A lysine just past the end of a β-strand stands out at this site on a universal stress protein from Anaerosphaera: it offers a binder backbone hydrogen bonding, a long side chain to lean on and a positive charge.

Target sequence: MKILIPVDGSKMTKNVIDKAEEIGKVFEAKLILMTVLDSANLTDRYFYATAYTSKLKELENMLEKLKEENSDYPYEIETVLKTGMPYDEIVKLADEEDVDLIVMGNRGLGAFSRTLLGSVSNKVLNHSDKSVLVVKTDLEEED

Starting minibinder, 80 residues: MSLEKAERIVRLIKEEMGAEDAELLEILSEDTIRFSLRYDGKTQIYEIDVKEYTILVMKGQKGESQEVINMIWDVVEKYV

Predicted starting complex, target first:
Amino acid sequence: MKILIPVDGSKMTKNVIDKAEEIGKVFEAKLILMTVLDSANLTDRYFYATAYTSKLKELENMLEKLKEENSDYPYEIETVLKTGMPYDEIVKLADEEDVDLIVMGNRGLGAFSRTLLGSVSNKVLNHSDKSVLVVKTDLEEED
Amino acid sequence: MSLEKAERIVRLIKEEMGAEDAELLEILSEDTIRFSLRYDGKTQIYEIDVKEYTILVMKGQKGESQEVINMIWDVVEKYV
């Protein structure tokens, strides 16, 4: 069994990973921690600048840190960094790896509470036929 | 979870969403149920955890929207 876990490094990342681990322990699942450098919002200067390279390294370090923080998970954890449109890269990787489940929050960082069309989780639900476990992240902020 | 509580939750989801149909399929634990929901002409199977506020969208049709999920959670928050 393979579980895909898109992460953004927010405080909600731990809750999403913890839920995926609960399921993964039952099914002896491989976890794939992935993040996407959103190139649509970086079209200005980042593709050819030191800032772009620095951001990629930052995201790689984030994934490695998350993997190390979850080293007590008894099965395999793989990390994957992509560049592109987040929902598109998530759906593509889910298909390429033939994952059984995608585990994600209902939205990204809570600074924007617009749950309309265009959210990454909403677009993944709209464009993927994989099973998706949605973790409600806005309740964690109220606690 | 009692059968009465689980059936009440599924009925409230159907009624508050204006769904065409909803059916309790299984009580998985004290906090988790599986049900089917027919909404906007599409039937989909969900599992909800009413304590941890998670929802599993079972493998199915593309085009499932987060609006349906948010409506289900609004019912759970209000009545459970």

All structures here are predicted, and each effect on binding is a computed judgment of the modelled interface, not a measurement.

That lysine is the target's Lys136, and the binder meets it with Tyr53, Trp73 and Glu77. The binder's fourth strand pairs with target residues Val132 to Lys136, the following loop reaches the target's Asn126, and the second helix covers its Asn106, Asn122 and Leu125. Substitutions are always in the binder, and every residue numbered above 100 is the target's. Each design is made from, and compared with, the best so far, called the working design.

The first design changes Trp73 to Phe in the second helix, where the indole lies against the target's Asn106, Val134 and Lys136. This is predicted to stabilize the complex and becomes the working design. Phe keeps Val134 and Lys136, while the binder's Ile69 reaches Val134 and its Asn70 hydrogen-bonds to Asn106. The smaller ring may let the helix settle closer.

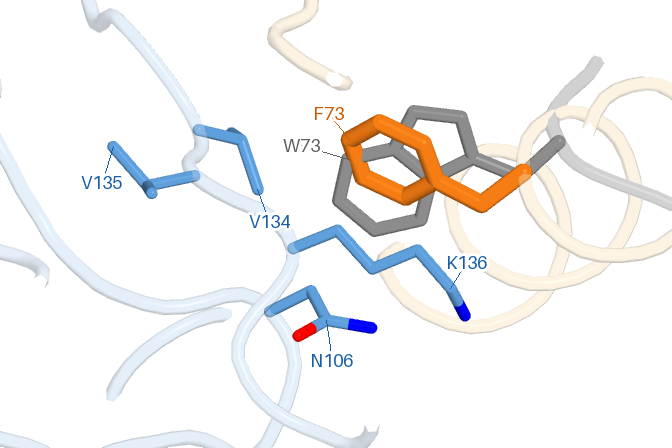
Trp73 to Phe, with the old side chain gray, the new one orange, and target residues Asn106, Val134, Val135 and Lys136 blue. Each close-up shows one of several predicted models, with close polar atoms joined by dashes; only those that persist from model to model count as bonds in the text.

Glu64 to Gln alters a loop residue that makes a backbone hydrogen bond to the target's Asn126. The substitution is computed to be favorable and is kept. Gln holds that bond and also rests on Leu125, perhaps because a neutral amide sits more easily than a carboxylate beside a leucine.

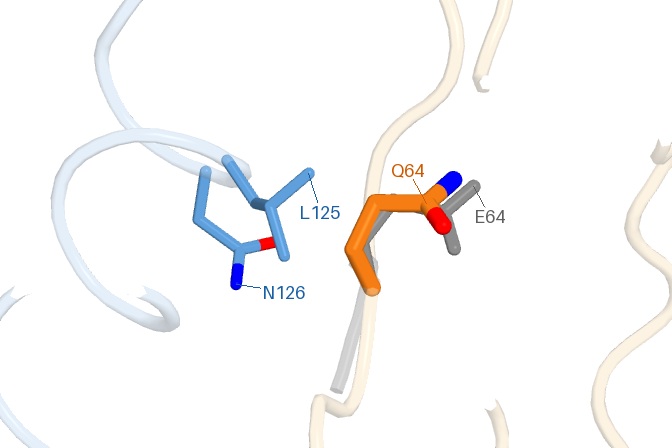
Glu64 to Gln, with the target's Leu125 and Asn126.

Thr54 to Asn comes with Glu77 to Tyr. The strand's Thr54 touches the target's Lys19, Leu133 and Val135, and the helix's Glu77 forms a salt bridge with Lys136. The pair is a predicted loss and is dropped. Asn no longer reaches the target's Lys19, and Tyr trades the salt bridge for packing on Lys136 and Leu139. Either change could be responsible.

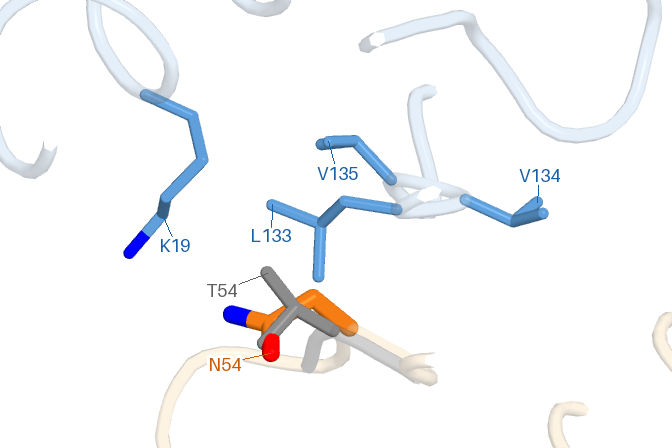
Thr54 to Asn, with the target's Lys19, Leu133, Val134 and Val135.

Thr54 to Val replaces a hydroxyl with a methyl beside the target's Lys19, Leu133 and Val135. It is predicted to destabilize the complex, so Thr stays. Val has nearly the same shape and touches the same residues, which leaves the result unexplained.

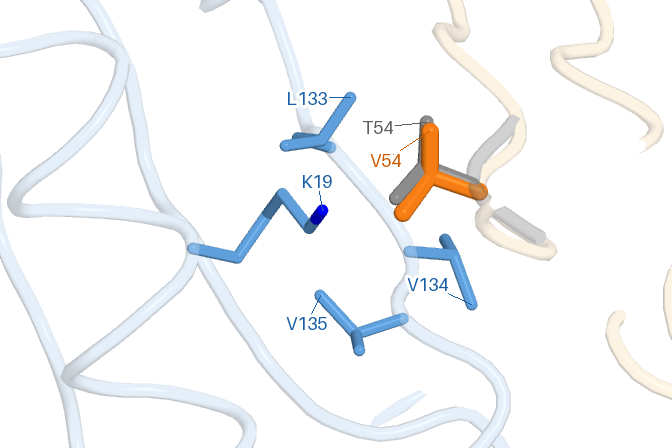
Thr54 to Val, beside target residues Lys19 and Leu133 to Val135.

The next design combines Gln64 to Tyr with Asp74 to Met. Gln64 rests on the target's Leu125, and Asp74, in the second helix, lies near the like charge of Glu142. The combination is computed to be unfavorable and is set aside. Tyr keeps the backbone bond to Asn126 but leaves Leu125, and Met finds no lasting partner. The lost packing may outweigh any relief from repulsion.

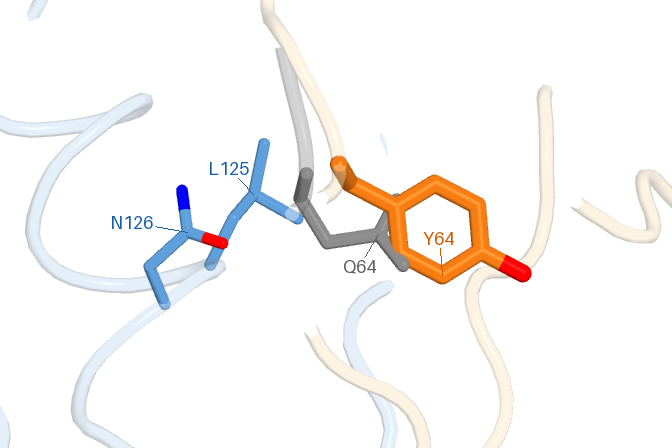
Gln64 to Tyr, with the target's Leu125 and Asn126.

Val57 to Met changes a strand residue that pairs with the backbone of the target's Val132 and touches Leu125. This is predicted to be harmful, and Val is retained. The pairing survives, but both Met57 and the binder's Gln64 lose Leu125, despite new loop contacts with Ser128 and Asp129. A short, β-branched side chain probably suits this strand position better.

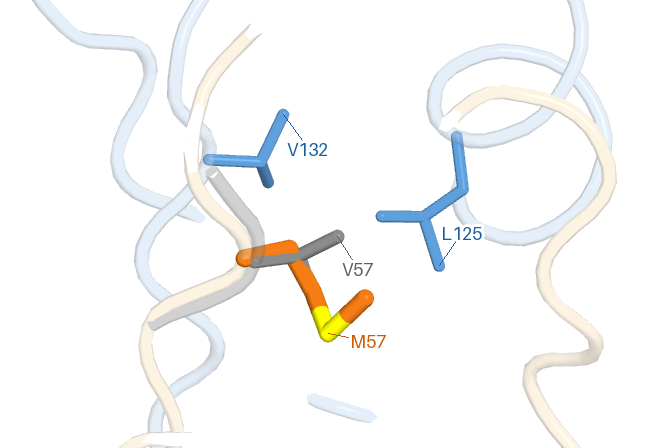
Val57 to Met, with the target's Leu125 and Val132.

In the loop before that strand, Glu52 to Trp replaces a residue that forms a salt bridge with the target's Lys19 but also sits near its Glu22. The result is a predicted loss, so Glu stays. Trp lies against the lysine, which suggests that the charge pair is worth more than this packing, even with another acid nearby.

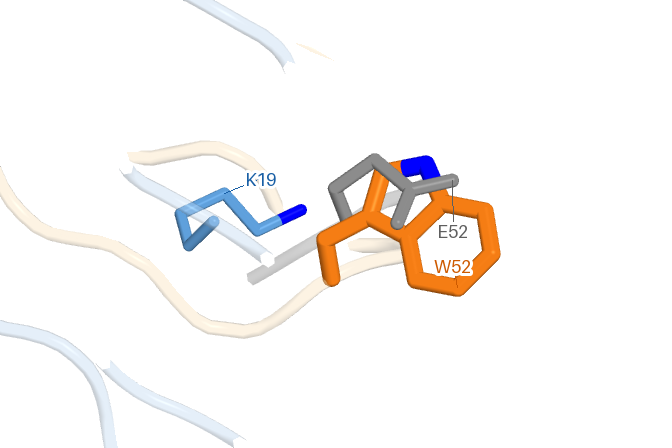
Glu52 to Trp, beside the target's Lys19.

Asn70 to Val exchanges the helix side chain that hydrogen-bonds to the target's Asn106. It is computed to be unfavorable and is not kept. Val touches Thr115 and Leu116 instead, and the binder's loop gains some contacts while losing others. The nonpolar contact apparently does not repay the missing hydrogen bond.

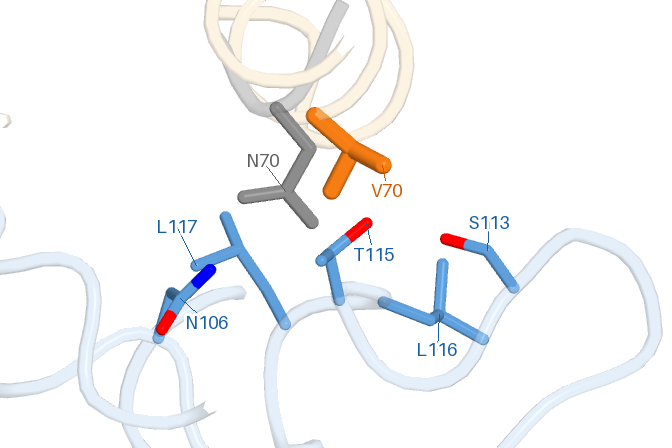
Asn70 to Val, with the target's Asn106, Ser113, Thr115, Leu116 and Leu117.

Glu52 to Arg, Val57 to Phe, Lys62 to Gln and Phe73 to Tyr arrive together. On the target, Glu52 pairs with Lys19, Val57 meets Leu125 and Val132, Lys62 grazes Asn126, and Phe73 covers Val134 and Lys136. The predicted loss is large, and the design is discarded. The binder can no longer be placed with confidence, so no new contacts can be read. A positive charge facing the target's Lys19 and crowding at position 57 are plausible causes.

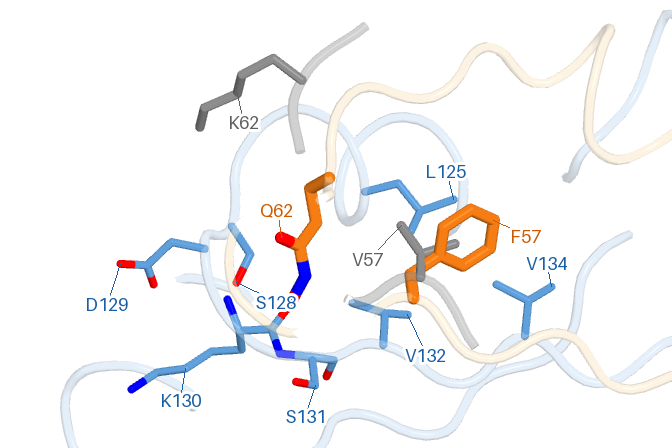
Val57 to Phe and Lys62 to Gln, with the target's Leu125, Ser128 to Val132, and Val134.

Thr54 to Ser and Phe73 to Val shrink two side chains, the first touching the target's Lys19, Leu133 and Val135, the second its Val134 and Lys136. Together they are predicted to destabilize the complex greatly, and neither is kept. No reliable binding arrangement emerges. Trimming both may leave too little nonpolar surface against the target's strand.

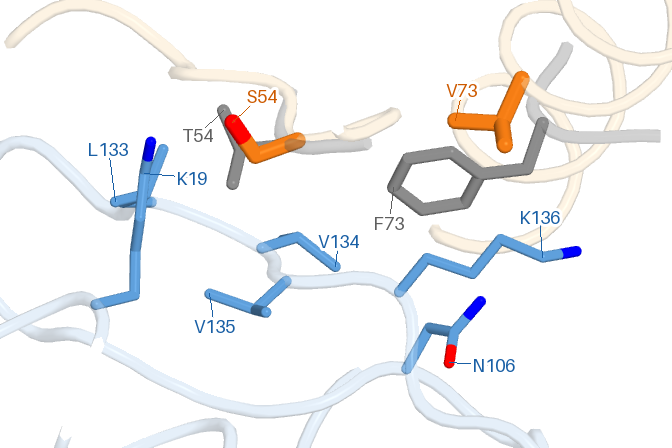
Thr54 to Ser and Phe73 to Val, with the target's Lys19, Asn106 and Leu133 to Lys136.

Another design makes Leu3 to Ile, Tyr53 to Glu, Lys59 to Gln and Asn70 to Asp. Leu3 has no regular target contact, while Tyr53 lies along Lys136, Lys59 meets Lys130 and Ser131, and Asn70 bonds to Asn106. The set is predicted to be harmful and is dropped. Most contacts persist, although Gln59 loses Lys130. That loss, or burial of the new acids, could contribute, but neither is isolated.

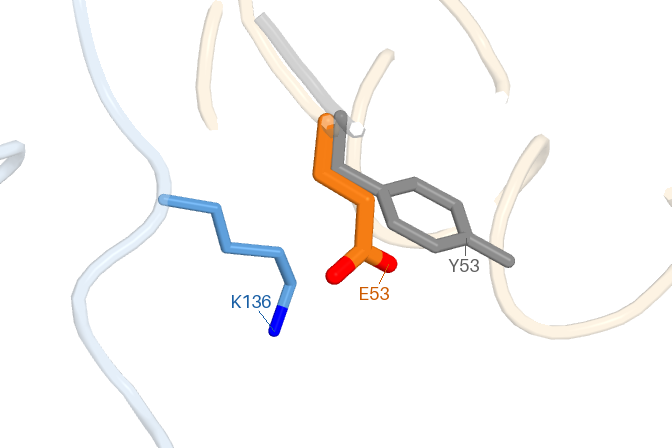
Tyr53 to Glu, beside the target's Lys136.

Thr54 to Ser is next combined with Ile55 to Leu, Gln64 to Phe and Ser65 to Gln. Thr54 touches the target's Lys19, Leu133 and Val135, Ile55 pairs with Val134, Gln64 meets Leu125 and Asn126, and Ser65 brushes Asn122. This is computed to be unfavorable, and the working design stands. Ser54 keeps only Leu133 while the other positions hold their contacts, so the missing methyl at 54 is a reasonable suspect.

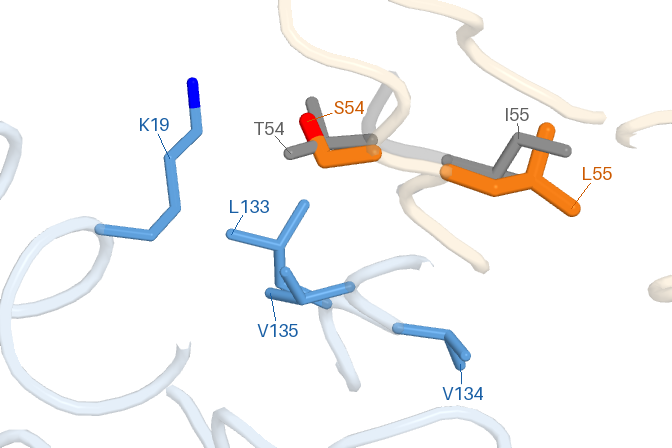
Thr54 to Ser and Ile55 to Leu, with the target's Lys19 and Leu133 to Val135.

Tyr53 to Phe and Asp74 to Met alter the ring on the target's Lys136 and the acid near its Glu142. A predicted loss follows, and both are left behind. Phe preserves the backbone bond and packing with Lys136, Met only skims Leu116, and some loop contacts shift. The contacts give no clear cause, though Met74 also appears in an earlier unfavorable pair.

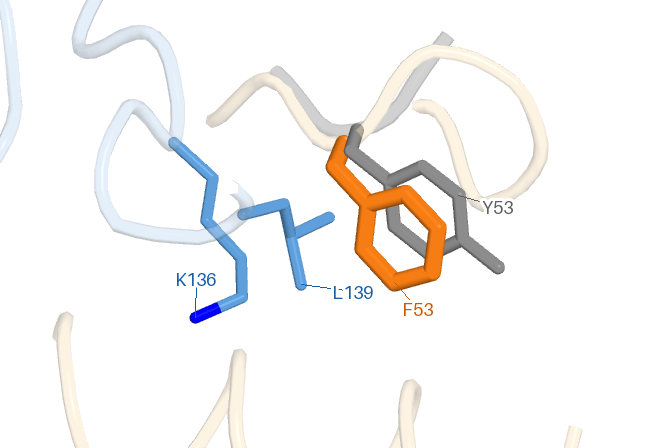
Tyr53 to Phe, with the target's Lys136 and Leu139.

Ile55 to Tyr, Gln61 to His, Asn70 to His and Phe73 to Trp span strand, loop and helix. Ile55 pairs with the target's Val134, Gln61 grazes Leu125, Asn70 bonds to Asn106, and Phe73 covers Val134 and Lys136. The design is computed to be strongly unfavorable and is not adopted. Its position on the target is uncertain. Several larger rings may overfill the interface, and Trp73 has already fared worse than Phe.

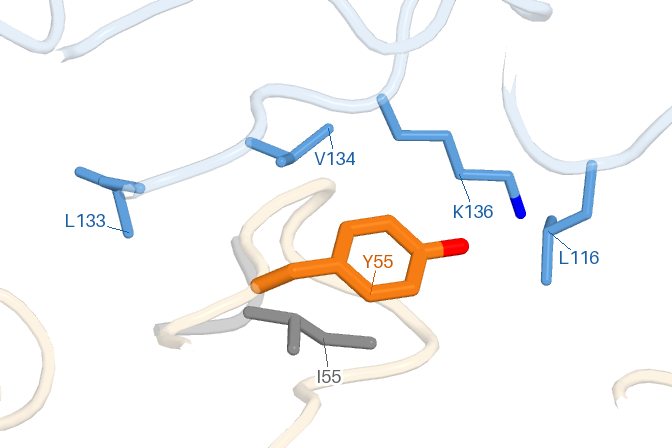
Ile55 to Tyr, with the target's Leu116, Leu133, Val134 and Lys136.

Thr54 to Leu, Ile55 to Glu and Leu56 to Val rewrite the middle of the strand, alongside Gln61 to Met. The old strand residues meet the target's Lys19 and Leu133 to Val135, and Gln61 just reaches Leu125. This is predicted to be very harmful and is discarded. With no dependable model of the complex, one can only suspect that a charge at 55 and reshaped neighbors disturb the strand pairing.

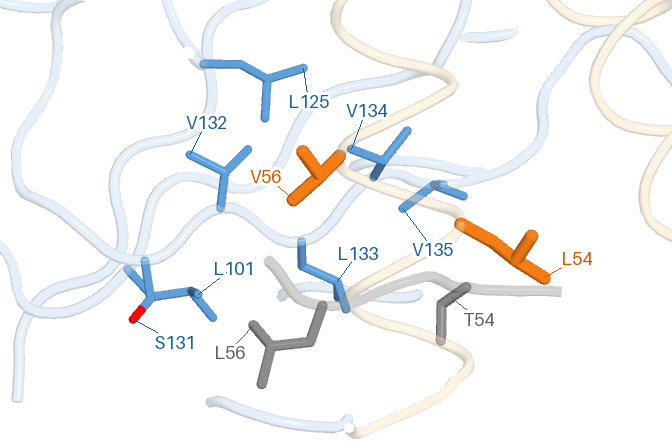
Thr54 to Leu and Leu56 to Val, laid onto the earlier design's pose, with the target's Leu101, Leu125 and Ser131 to Val135.

Met58 to Pro is paired with Gln66 to Leu. The loop's Met58 hardly touches the target's Ser131, while the helix's Gln66 lies against Asn106 and Asn122. The pair is a predicted gain and enters the working design. Leu66 keeps those contacts and adds Leu125, which the binder's Val57 gives up. Pro58 stays at the margin, but Gly60 now bonds to the backbone of Asp129, and Lys62 meets Ser128 and Asp129. Nonpolar cover for Leu125, a stiffer loop or both may help; similar loop contacts also occur in unfavorable designs.

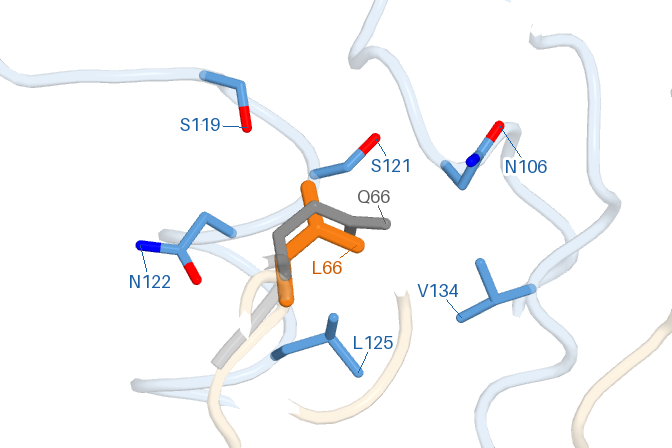
Gln66 to Leu, with the target's Asn106, Ser119, Ser121, Asn122, Leu125 and Val134.

Thr54 to Val is tried on this new background, where Thr still touches the target's Lys19, Leu133 and Val135. Here it is predicted to be harmless but no real help, so Thr remains. The contacts again stay the same. The contrast with the earlier result suggests that the effect depends on the rest of the binder.

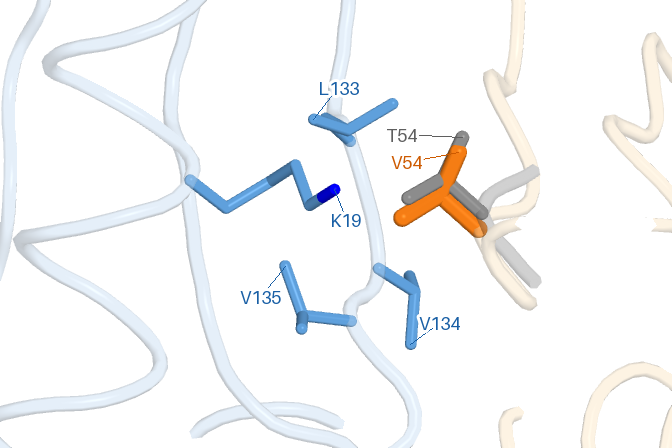
Thr54 to Val, against the target's Lys19, Leu133, Val134 and Val135.

Tyr53 to Thr, Val57 to Asn, Gly63 to Glu and Glu77 to Ile are made at once. Tyr53 lies along the target's Lys136, Val57 and Gly63 bond to the backbones of Val132 and Asn126 respectively, and Glu77 pairs its charge with Lys136. The outcome is a large predicted loss, and none is kept. The strand stays paired, with Thr53 adding Leu139 and Asn57 touching Leu125 and Val132, but Ile77 can only lean on Lys136. In the loop, Lys62 leaves Ser128 and Asp129, and Gln64 loses its backbone bond to Leu125. The missing salt bridge, a polar group among nonpolar neighbors and a loop deprived of a flexible glycine could all contribute.

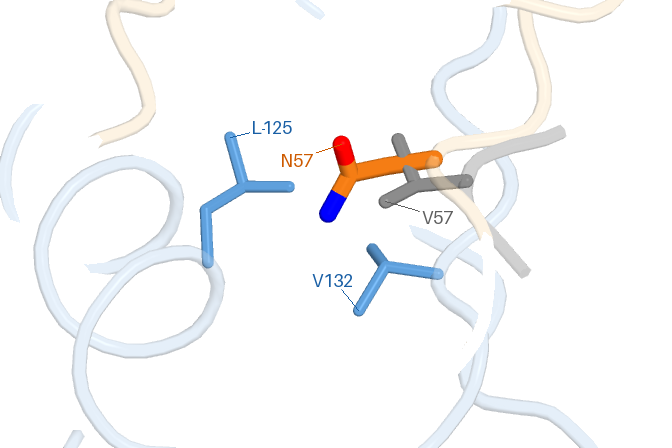
Val57 to Asn, with the target's Leu125 and Val132.

Gln44 to Lys, Asp49 to Asn, Thr54 to Val and Gln64 to Ala form the next design. The first two positions, in the third strand, have no steady partner on the target. Thr54 has its usual neighbors, and Gln64 both touches Leu125 and bonds to its backbone. The set is predicted to stabilize the complex and is carried forward. Val54 keeps its contacts, Ala64 touches Leu125 without the backbone bond, and Lys44 and Asn49 remain off the interface. These contacts do not explain the gain, but since Val54 alone makes little difference on this background, the other substitutions probably contribute.

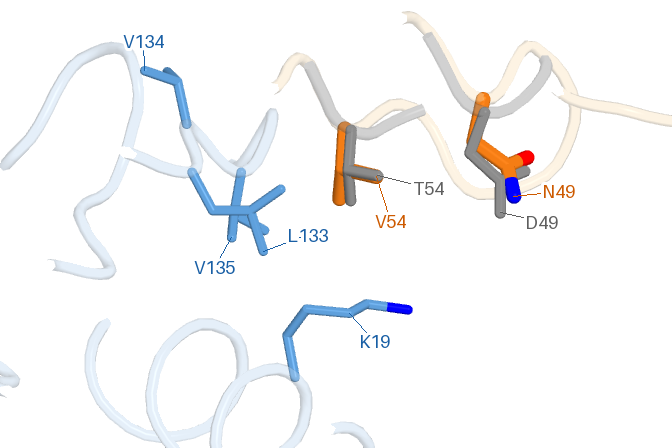
Thr54 to Val and Asp49 to Asn, with the target's Lys19 and Leu133 to Val135.

This last design is the best overall, computed to be far more favorable than the start and with a confidently modelled interface. It differs from the start by Gln44 to Lys, Asp49 to Asn, Thr54 to Val, Met58 to Pro, Glu64 to Ala, Gln66 to Leu and Trp73 to Phe.

Final sequence: MSLEKAERIVRLIKEEMGAEDAELLEILSEDTIRFSLRYDGKTKIYEINVKEYVILVPKGQKGASLEVINMIFDVVEKYV

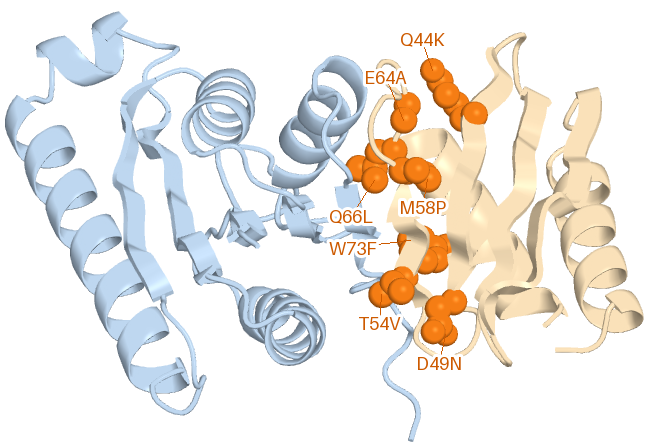
The final complex, with the target pale blue, the binder pale orange, and the side chains that differ from the start as orange spheres.

The predictions favor a binder whose residues 53 to 57 pair with the target's Val132 to Lys136. Along that strand they prefer Tyr at 53, a small β-branched Thr or Val at 54, and nonpolar Ile, Leu and Val at 55 to 57. On the helix, Phe at 73 covers Val134 and Lys136, and Asn at 70 hydrogen-bonds to Asn106. The target's Leu125 appears best served by uncharged neighbors: Gln or Ala at 64, Leu at 66 and Ile at 69, although Ala64 and Leu66 are only tested with other substitutions. Glutamates at 52 and 77 answer the target's Lys19 and Lys136.

The predictions argue against trading the salt bridge at 52 or the hydrogen bond at 70 for nonpolar packing, and against larger side chains at 57 and 73. Less certainly, since the evidence comes from combined substitutions, they also disfavor removing the acid at 77, shrinking 54 or 73, and putting a charge or a ring at 55.